# Editing a minibinder against a PadR family regulator

The target is a PadR family transcriptional regulator from Gemmatimonadota, or possibly one domain of it: MASATPDPASHVPLSDLAFHILLALGAGAQHGYAMGKEIERRSGGRLSPATGSLYQALRRLHRDGLIEEAHRGRILPGTDSRRQYFKLTRFGKEVFQLEASRLQALLLAARDIGLVPDLA

The starting design is a minibinder of 72 residues: MSEEEEELSEAFHDVFWRVLLALAKESGEDLSEEEEDRIARLAFDITRRRLRGRMSPDERRFLFRQFFGDDQ

In silico complex, binder last:
Amino acid sequence: MASATPDPASHVPLSDLAFHILLALGAGAQHGYAMGKEIERRSGGRLSPATGSLYQALRRLHRDGLIEEAHRGRILPGTDSRRQYFKLTRFGKEVFQLEASRLQALLLAARDIGLVPDLA
Amino acid sequence: MSEEEEELSEAFHDVFWRVLLALAKESGEDLSEEEEDRIARLAFDITRRRLRGRMSPDERRFLFRQFFGDDQ
Repeated sequence: MASATPDPASHVPLSDLAFHILLALGAGAQHGYAMGKEIERRSGGRLSPATGSLYQALRRLHRDGLIEEAHRGRILPGTDSRRQYFKLTRFGKEVFQLEASRLQALLLAARDIGLVPDLA
Repeated sequence: MSEEEEELSEAFHDVFWRVLLALAKESGEDLSEEEEDRIARLAFDITRRRLRGRMSPDERRFLFRQFFGDDQ
């Protein structure tokens, strides 16, 4: 029986939404509201997740150790909650880098067989 | 969207996340898409009740659309 060390390969491929979440967190911790707006803007509106779906994806990534909570700011008036930011874990970064390598290999294969045109 | 609407949205998100995590822990790790939707809607209702004094009817509709889309 081998000791369980998380293997980044077990989380690849990422769903489109999971990929965009991790990408949005690449520049630093983000609040979920801002994250949703960044995902929509970066995808040109093609990926516009309902916030409920976004938070379920965040929950799954959090459960799996790819992201973690970070706290910034004050408790807002009329609520007892602290500002809830998310950030990549080291494991989450490893998973994303492996996924990026997988996608790069797929694009090279598509180019090799002529399905992706050359520039110019 | 006004600065007040952004602050309300952020506060709602903060409470919603905590409620969502608590409900998911009670339901277990392997949730179907239907269970995830049900739990998200329950978390929304709990959050709405906790923030009831801070929301107009228009703001409640805005938040619902943000969370679940236009169809209810």

Every structure and binding outcome here is computed from predicted interfaces, not measured.

## The site

The binder's first helix lies along a surface rich in aromatic and basic residues. Its Glu10 and His13 meet target His31 and Tyr33, while its Phe16, Trp17 and Leu20 gather around target Tyr55. From the second helix, Glu36 forms salt bridges with target Arg59 and Arg60. From the third, Gln66 and Phe67 make backbone hydrogen bonds to the target's Thr51–Gly52 segment.

Each round edits the baseline, meaning the best design so far.

## Round 1: A24L + E36D

A24L + E36D is predicted to weaken binding greatly, so the baseline stays. Binder Ala24 rests against target Arg59, and binder Glu36 engages target Gln56, Arg59 and Arg60. The variant cannot be placed reliably, leaving its contacts unknown. The shorter aspartate may fall short of the arginines, or leucine may crowd the area.

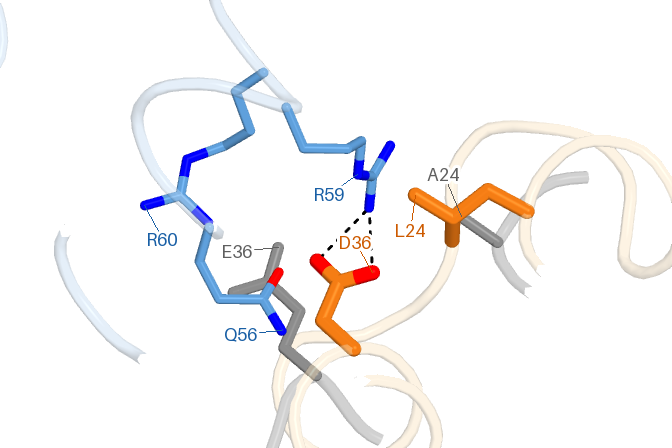
E36D and A24L beside target Gln56, Arg59 and Arg60, with old side chains gray, new ones orange and target residues blue. In every panel, a dashed line is a polar contact in that particular model; a bond that most other predictions lack is treated as absent in the text.

## Round 2: V15A

V15A gives a predicted loss and is dropped. Valine in the first helix touches target Thr79, whereas alanine finds no lasting partner. The binder shifts, gaining contacts with target Ile75, Arg72 and Gly52 but losing others with target Leu76 and Gln56. Some bulk here may help seat the helix.

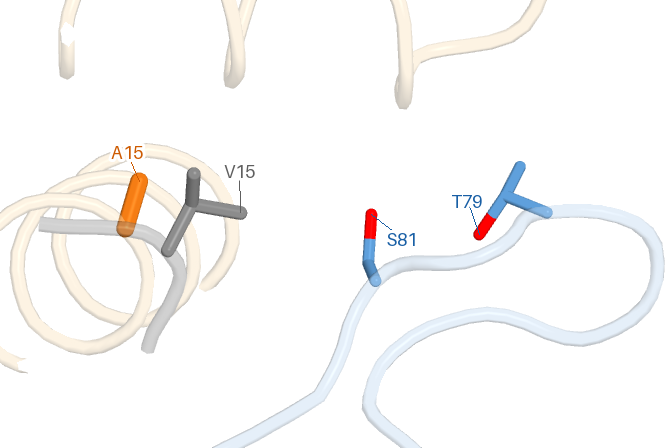
V15A near target Thr79 and Ser81.

## Round 3: A40T

With A40T, the design is more likely to bind, by the model, and becomes the baseline. Alanine in the second helix only grazes target Gln56. Threonine hydrogen-bonds to that residue and fits against target Gly52. Binder Asp37 also gains a hydrogen bond to Gln56, while binder Leu20 loses touch with it. A small polar side chain seems well suited to the space between a glycine and an amide.

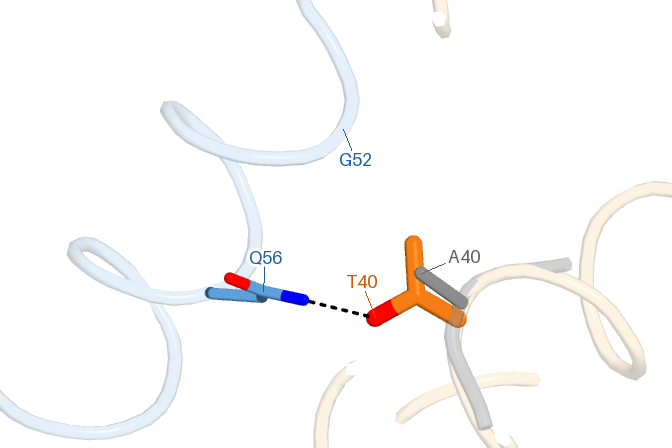
A40T with target Gly52 and Gln56.

## Round 4: F67T

F67T is predicted to weaken binding, so phenylalanine stays. Threonine preserves the third helix's backbone hydrogen bond to target Gly52 but gives up the packing against target Thr51. Binder His13 and Phe16 pick up contacts on this segment, while His13 leaves target His31 and binder Thr40 leaves Gly52. The ring probably supports a fit that backbone bonding alone cannot maintain.

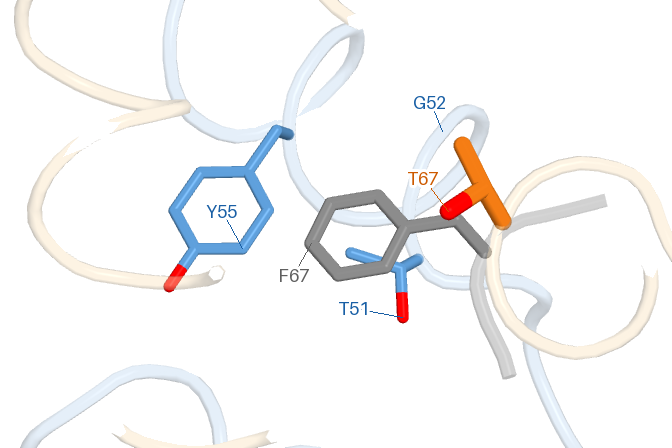
F67T beside target Thr51, Gly52 and Tyr55.

## Round 5: R50L + Q66R

The pair R50L + Q66R brings a predicted loss and is set aside. Binder position 50, in the second helix, has no stable target contact with either side chain. Binder Gln66 hydrogen-bonds through its backbone to target Thr51, which arginine merely brushes. Losing this bonding is a plausible cause, although an effect of R50L within the binder cannot be excluded.

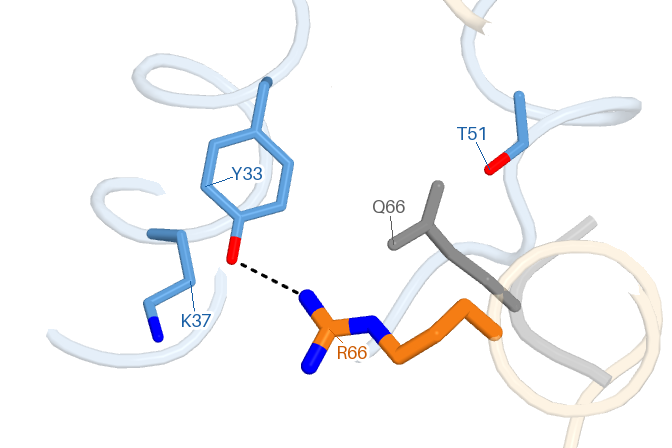
Q66R with target Tyr33, Lys37 and Thr51.

## Round 6: D14A

D14A leaves predicted binding about the same, and the baseline keeps aspartate. Binder Asp14 hydrogen-bonds to target His31 and the backbone of target Gln84, and lies against target Arg83. Alanine makes only glancing contacts. Elsewhere, binder Phe67 gains target Tyr55 and binder His13 loses target His31. The contacts do not readily explain the tolerance, though hydrogen bonds can yield little once the cost of stripping water from a carboxylate is paid.

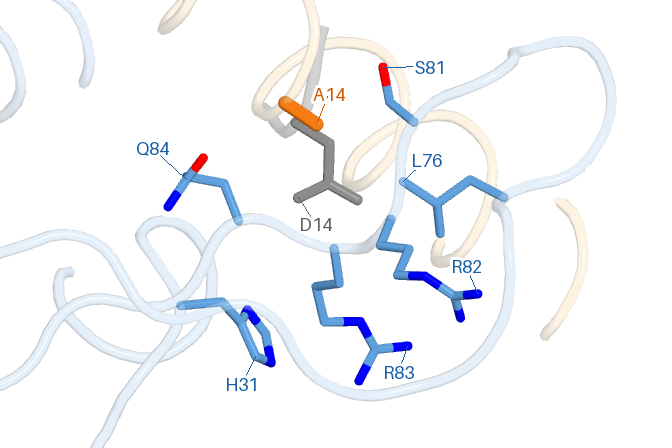
D14A among target His31, Leu76, Ser81, Arg82, Arg83 and Gln84.

## Round 7: W17F

By the model, W17F makes the design less likely to bind, and it is not kept. Binder Trp17 spans target Tyr55, Leu58, Arg59, His62, Gln84 and Phe86, and hydrogen-bonds to target Glu69. Phenylalanine loses His62, Gln84 and that bond. Binder Leu20 and Leu21 gain packing, but binder Ala24 and Asp37 lose contacts. The pocket appears to favor both the breadth of the indole and its NH donor.

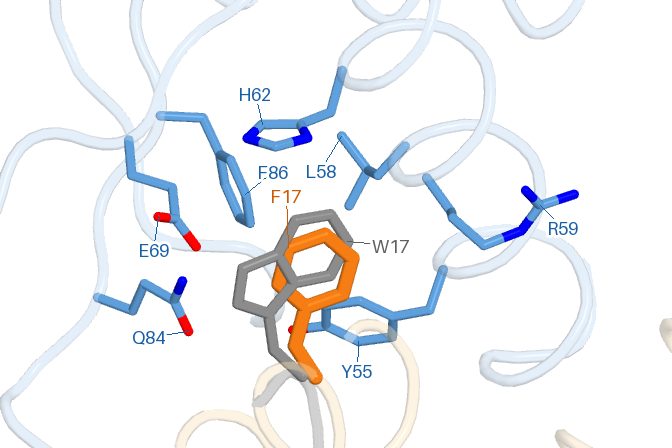
W17F among target Tyr55, Leu58, Arg59, His62, Glu69, Gln84 and Phe86.

## Round 8: V15I + D37S

V15I + D37S is neutral in the prediction, so the baseline stands. In this baseline, binder Val15 only skims target Ser81, and isoleucine makes no steady contact. Serine at binder position 37 loses aspartate's hydrogen bond to target Gln56. That bond looks dispensable, unless the edits offset each other.

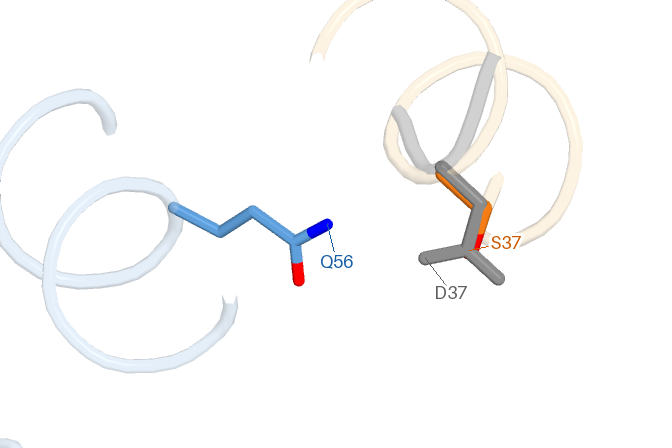
D37S beside target Gln56.

## Round 9: L31A

Predicted binding hardly moves with L31A, which is not carried forward. Binder Leu31, in the loop after the first helix, has only marginal contact with target Arg59, and alanine has no persistent contact. There is apparently little to lose here in this baseline.

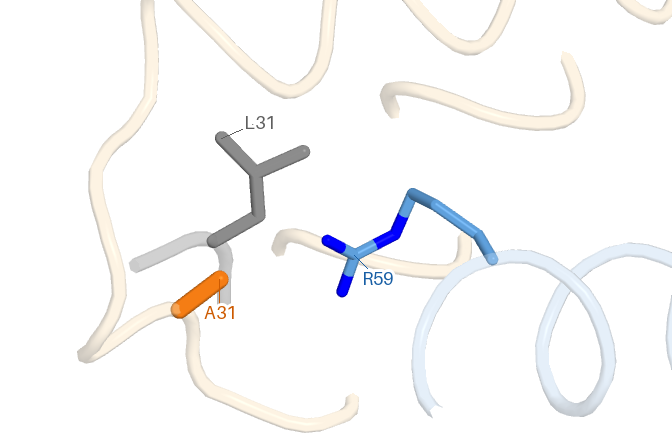
L31A near target Arg59.

## Round 10: E6I + L21R

E6I + L21R produces no clear predicted change, and neither edit is kept. Binder position 6 trades a salt bridge with target Lys37 for packing against target Tyr33. Binder Arg21 forms a salt bridge with target Glu69, which leucine hardly reaches, while binder Asp14 loses its packing against target His31. These gains and losses may cancel, or each may be small.

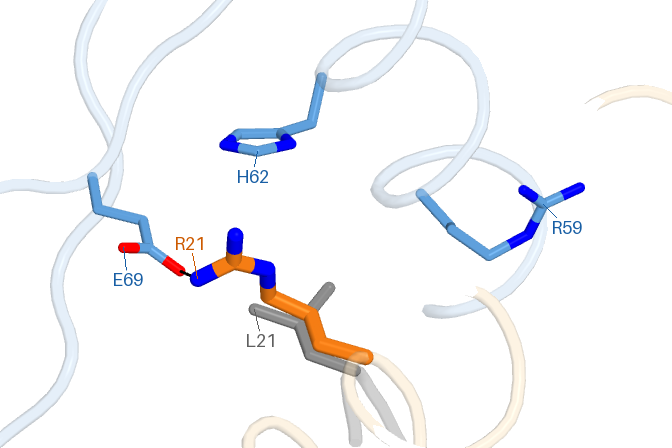
L21R with target Arg59, His62 and Glu69.

## Round 11: E10R + R18S

After E10R + R18S, the design is about as likely to bind, by the model, and the baseline holds. Arginine at binder position 10 loses glutamate's salt bridge to target Arg83 but still lies against target His31, Tyr33 and Arg83. Binder Ser18 loosens a contact with target Ser81, and binder Asp14 gains one with target Leu76. Tolerance of a reversed charge suggests that position 10 contributes mainly through packing.

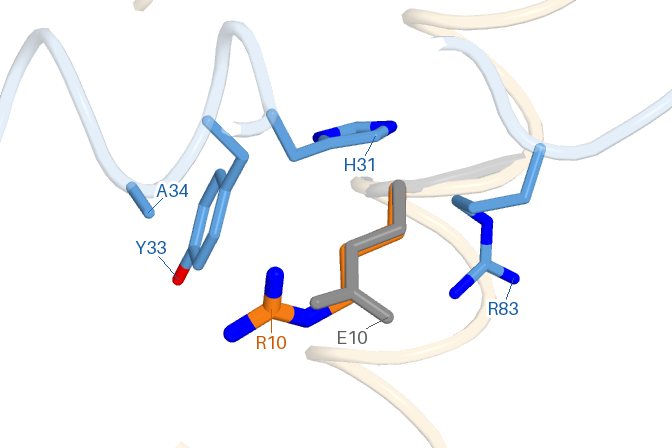
E10R beside target His31, Tyr33, Ala34 and Arg83.

## Round 12: H13M + F16V

H13M + F16V causes a large predicted loss and is discarded. Binder His13 nests among target His31, Tyr33 and Tyr55 and hydrogen-bonds to Tyr55, which binder Phe16 also touches. The variant has no trustworthy placement. Removing both rings probably dismantles an aromatic cluster, but the blame cannot be divided between the edits.

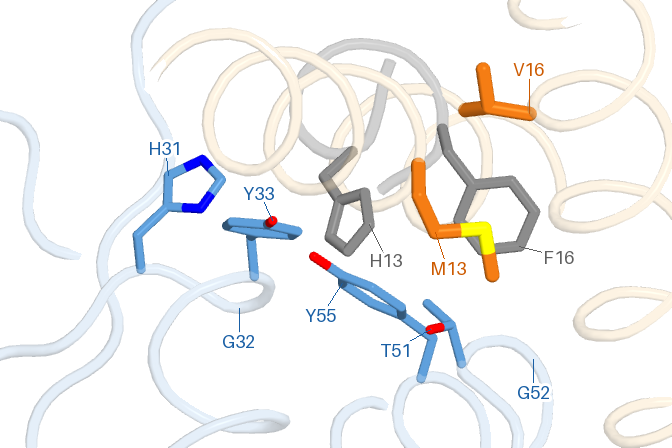
H13M and F16V, with the variant laid onto the earlier design's pose, near target His31, Tyr33, Thr51 and Tyr55.

## Round 13: D37E + T40A

D37E + T40A is predicted to weaken binding, so the baseline retains Asp37 and Thr40. Both binder positions lose their hydrogen bonds to target Gln56, and alanine no longer reaches target Gly52. Binder Leu20 returns to Gln56. The result agrees with round 3, which isolates threonine's benefit, although D37E may also contribute.

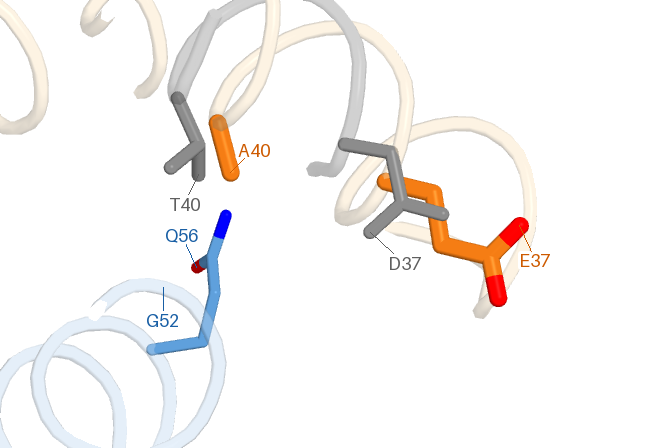
T40A and D37E with target Gly52 and Gln56.

## Round 14: R54L

R54L makes no appreciable difference to predicted binding and is not adopted. Binder Arg54, in the second helix, reaches target Pro77 and Gly78 in the starting design but has no regular partner in this baseline. Leucine has none either, which probably explains the result.

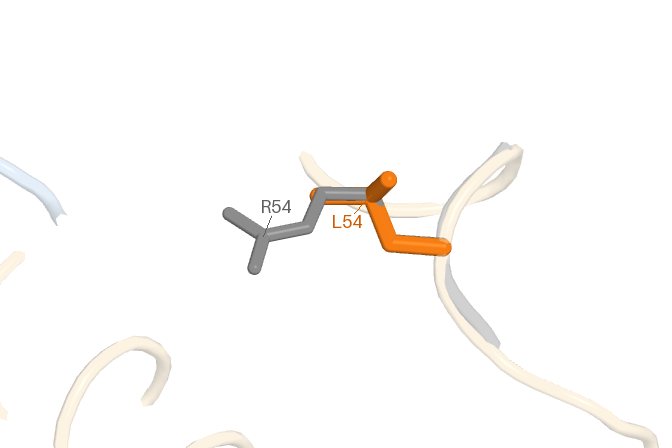
R54L, with the old binder laid onto the new pose and no target residue close enough to draw.

## Round 15: R18F + A24L

R18F + A24L yields a predicted loss, leaving the baseline in place. Binder Phe18 loses arginine's contact with target Ser81, while binder Leu24 touches target Arg59 as alanine does. Round 11 loosens the Ser81 contact without evident cost, so the contacts explain little. Both variants containing A24L fare worse, which casts suspicion on bulk there, but neither isolates it.

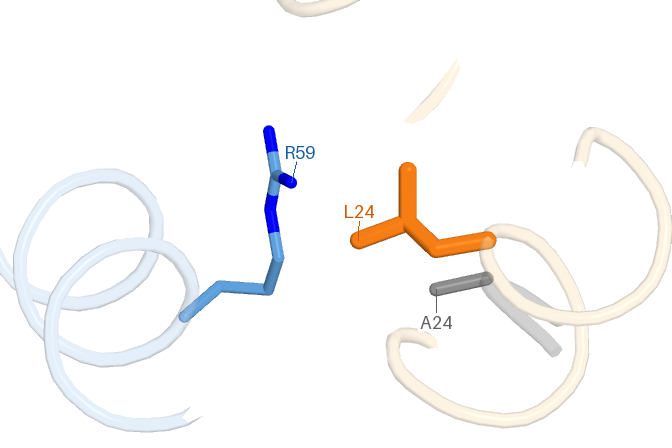
A24L beside target Arg59.

## Round 16: E10L + L20F

E10L + L20F is predicted to strengthen binding, and both edits enter the baseline. Binder Leu10 keeps the packing against target His31, Tyr33 and Arg83 without the salt bridge. Binder Phe20 retains target Tyr55 and Arg59 and adds target Gln56. Binder Leu31 also settles against Arg59, while binder Asp14 loses packing against His31. Leucine may suit its aromatic neighbors, and phenylalanine may cover more of the target helix, but the credit belongs to the pair.

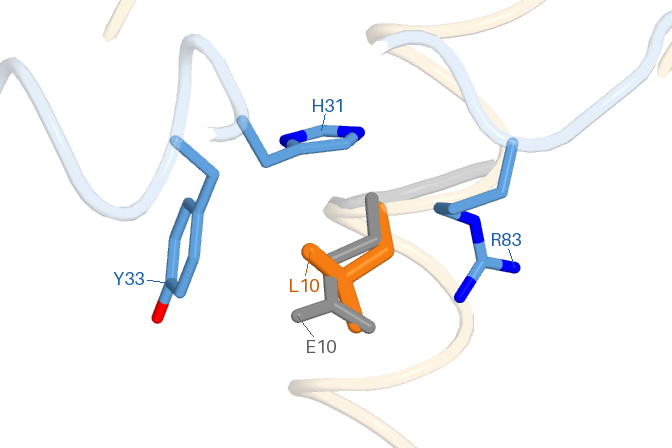
E10L with target His31, Tyr33 and Arg83.

## Round 17: D14A + D30E

With D14A + D30E, the design is less likely to bind, by the model, and the pair is dropped. Binder loop position 30 keeps its salt bridge to target Arg63. Binder Ala14 loses hydrogen bonds to target His31 and Gln84, plus a salt bridge to target Arg83 that is absent in round 6. Binder His13 also loses His31 and its bond to the backbone of target Tyr33. Asp14 may matter more once binder Glu10 is gone, although D30E could share responsibility.

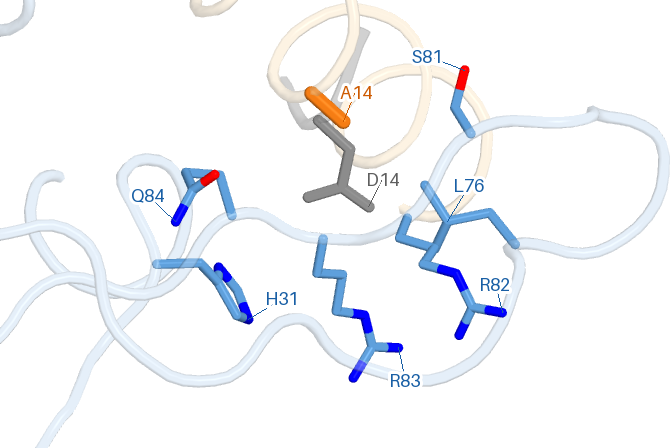
D14A near target His31, Leu76, Ser81, Arg82, Arg83 and Gln84.

## The final design

The best design carries A40T + E10L + L20F, a large predicted gain over the start, and its interface is modelled with confidence.

Its sequence is: MSEEEEELSLAFHDVFWRVFLALAKESGEDLSEEEEDRITRLAFDITRRRLRGRMSPDERRFLFRQFFGDDQ

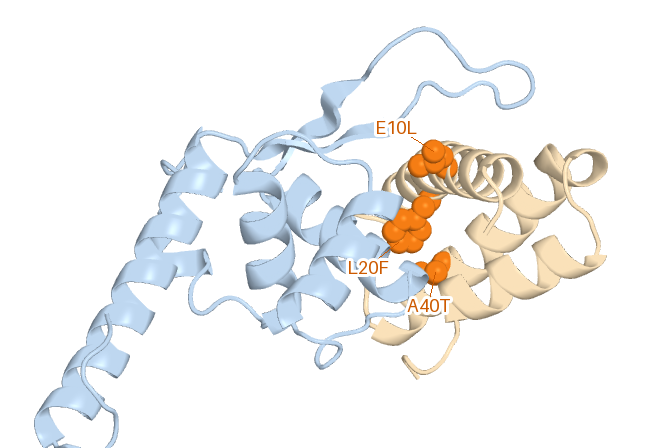
The final complex, with the target pale blue, the binder pale orange and the side chains changed by E10L, L20F and A40T as orange spheres.

## What this target wants from a binder

The predictions favor an aromatic face on the binder's first helix. Binder Trp17 fills the broad pocket and bonds to target Glu69, while binder His13 and Phe16, tested only together, meet target Tyr55. Leucine at binder position 10 and phenylalanine at 20 are favored as a pair.

Around this face, they favor a small polar threonine at binder position 40, facing target Gly52 and Gln56, and a phenyl ring at binder position 67, against target Thr51. Paired edits give less direct support for keeping binder Glu36 by target Arg59 and Arg60, binder Gln66 by target Thr51, and binder Asp14 by target Arg83 once position 10 is nonpolar.

On the binder, the predictions discourage shrinking the interface aromatics or Val15 and, less certainly, shortening Glu36 or enlarging Ala24. The edits tried at positions 6, 21, 31 and 54 change little in the model, so an added salt bridge or hydrophobic side chain is no guarantee of a predicted gain.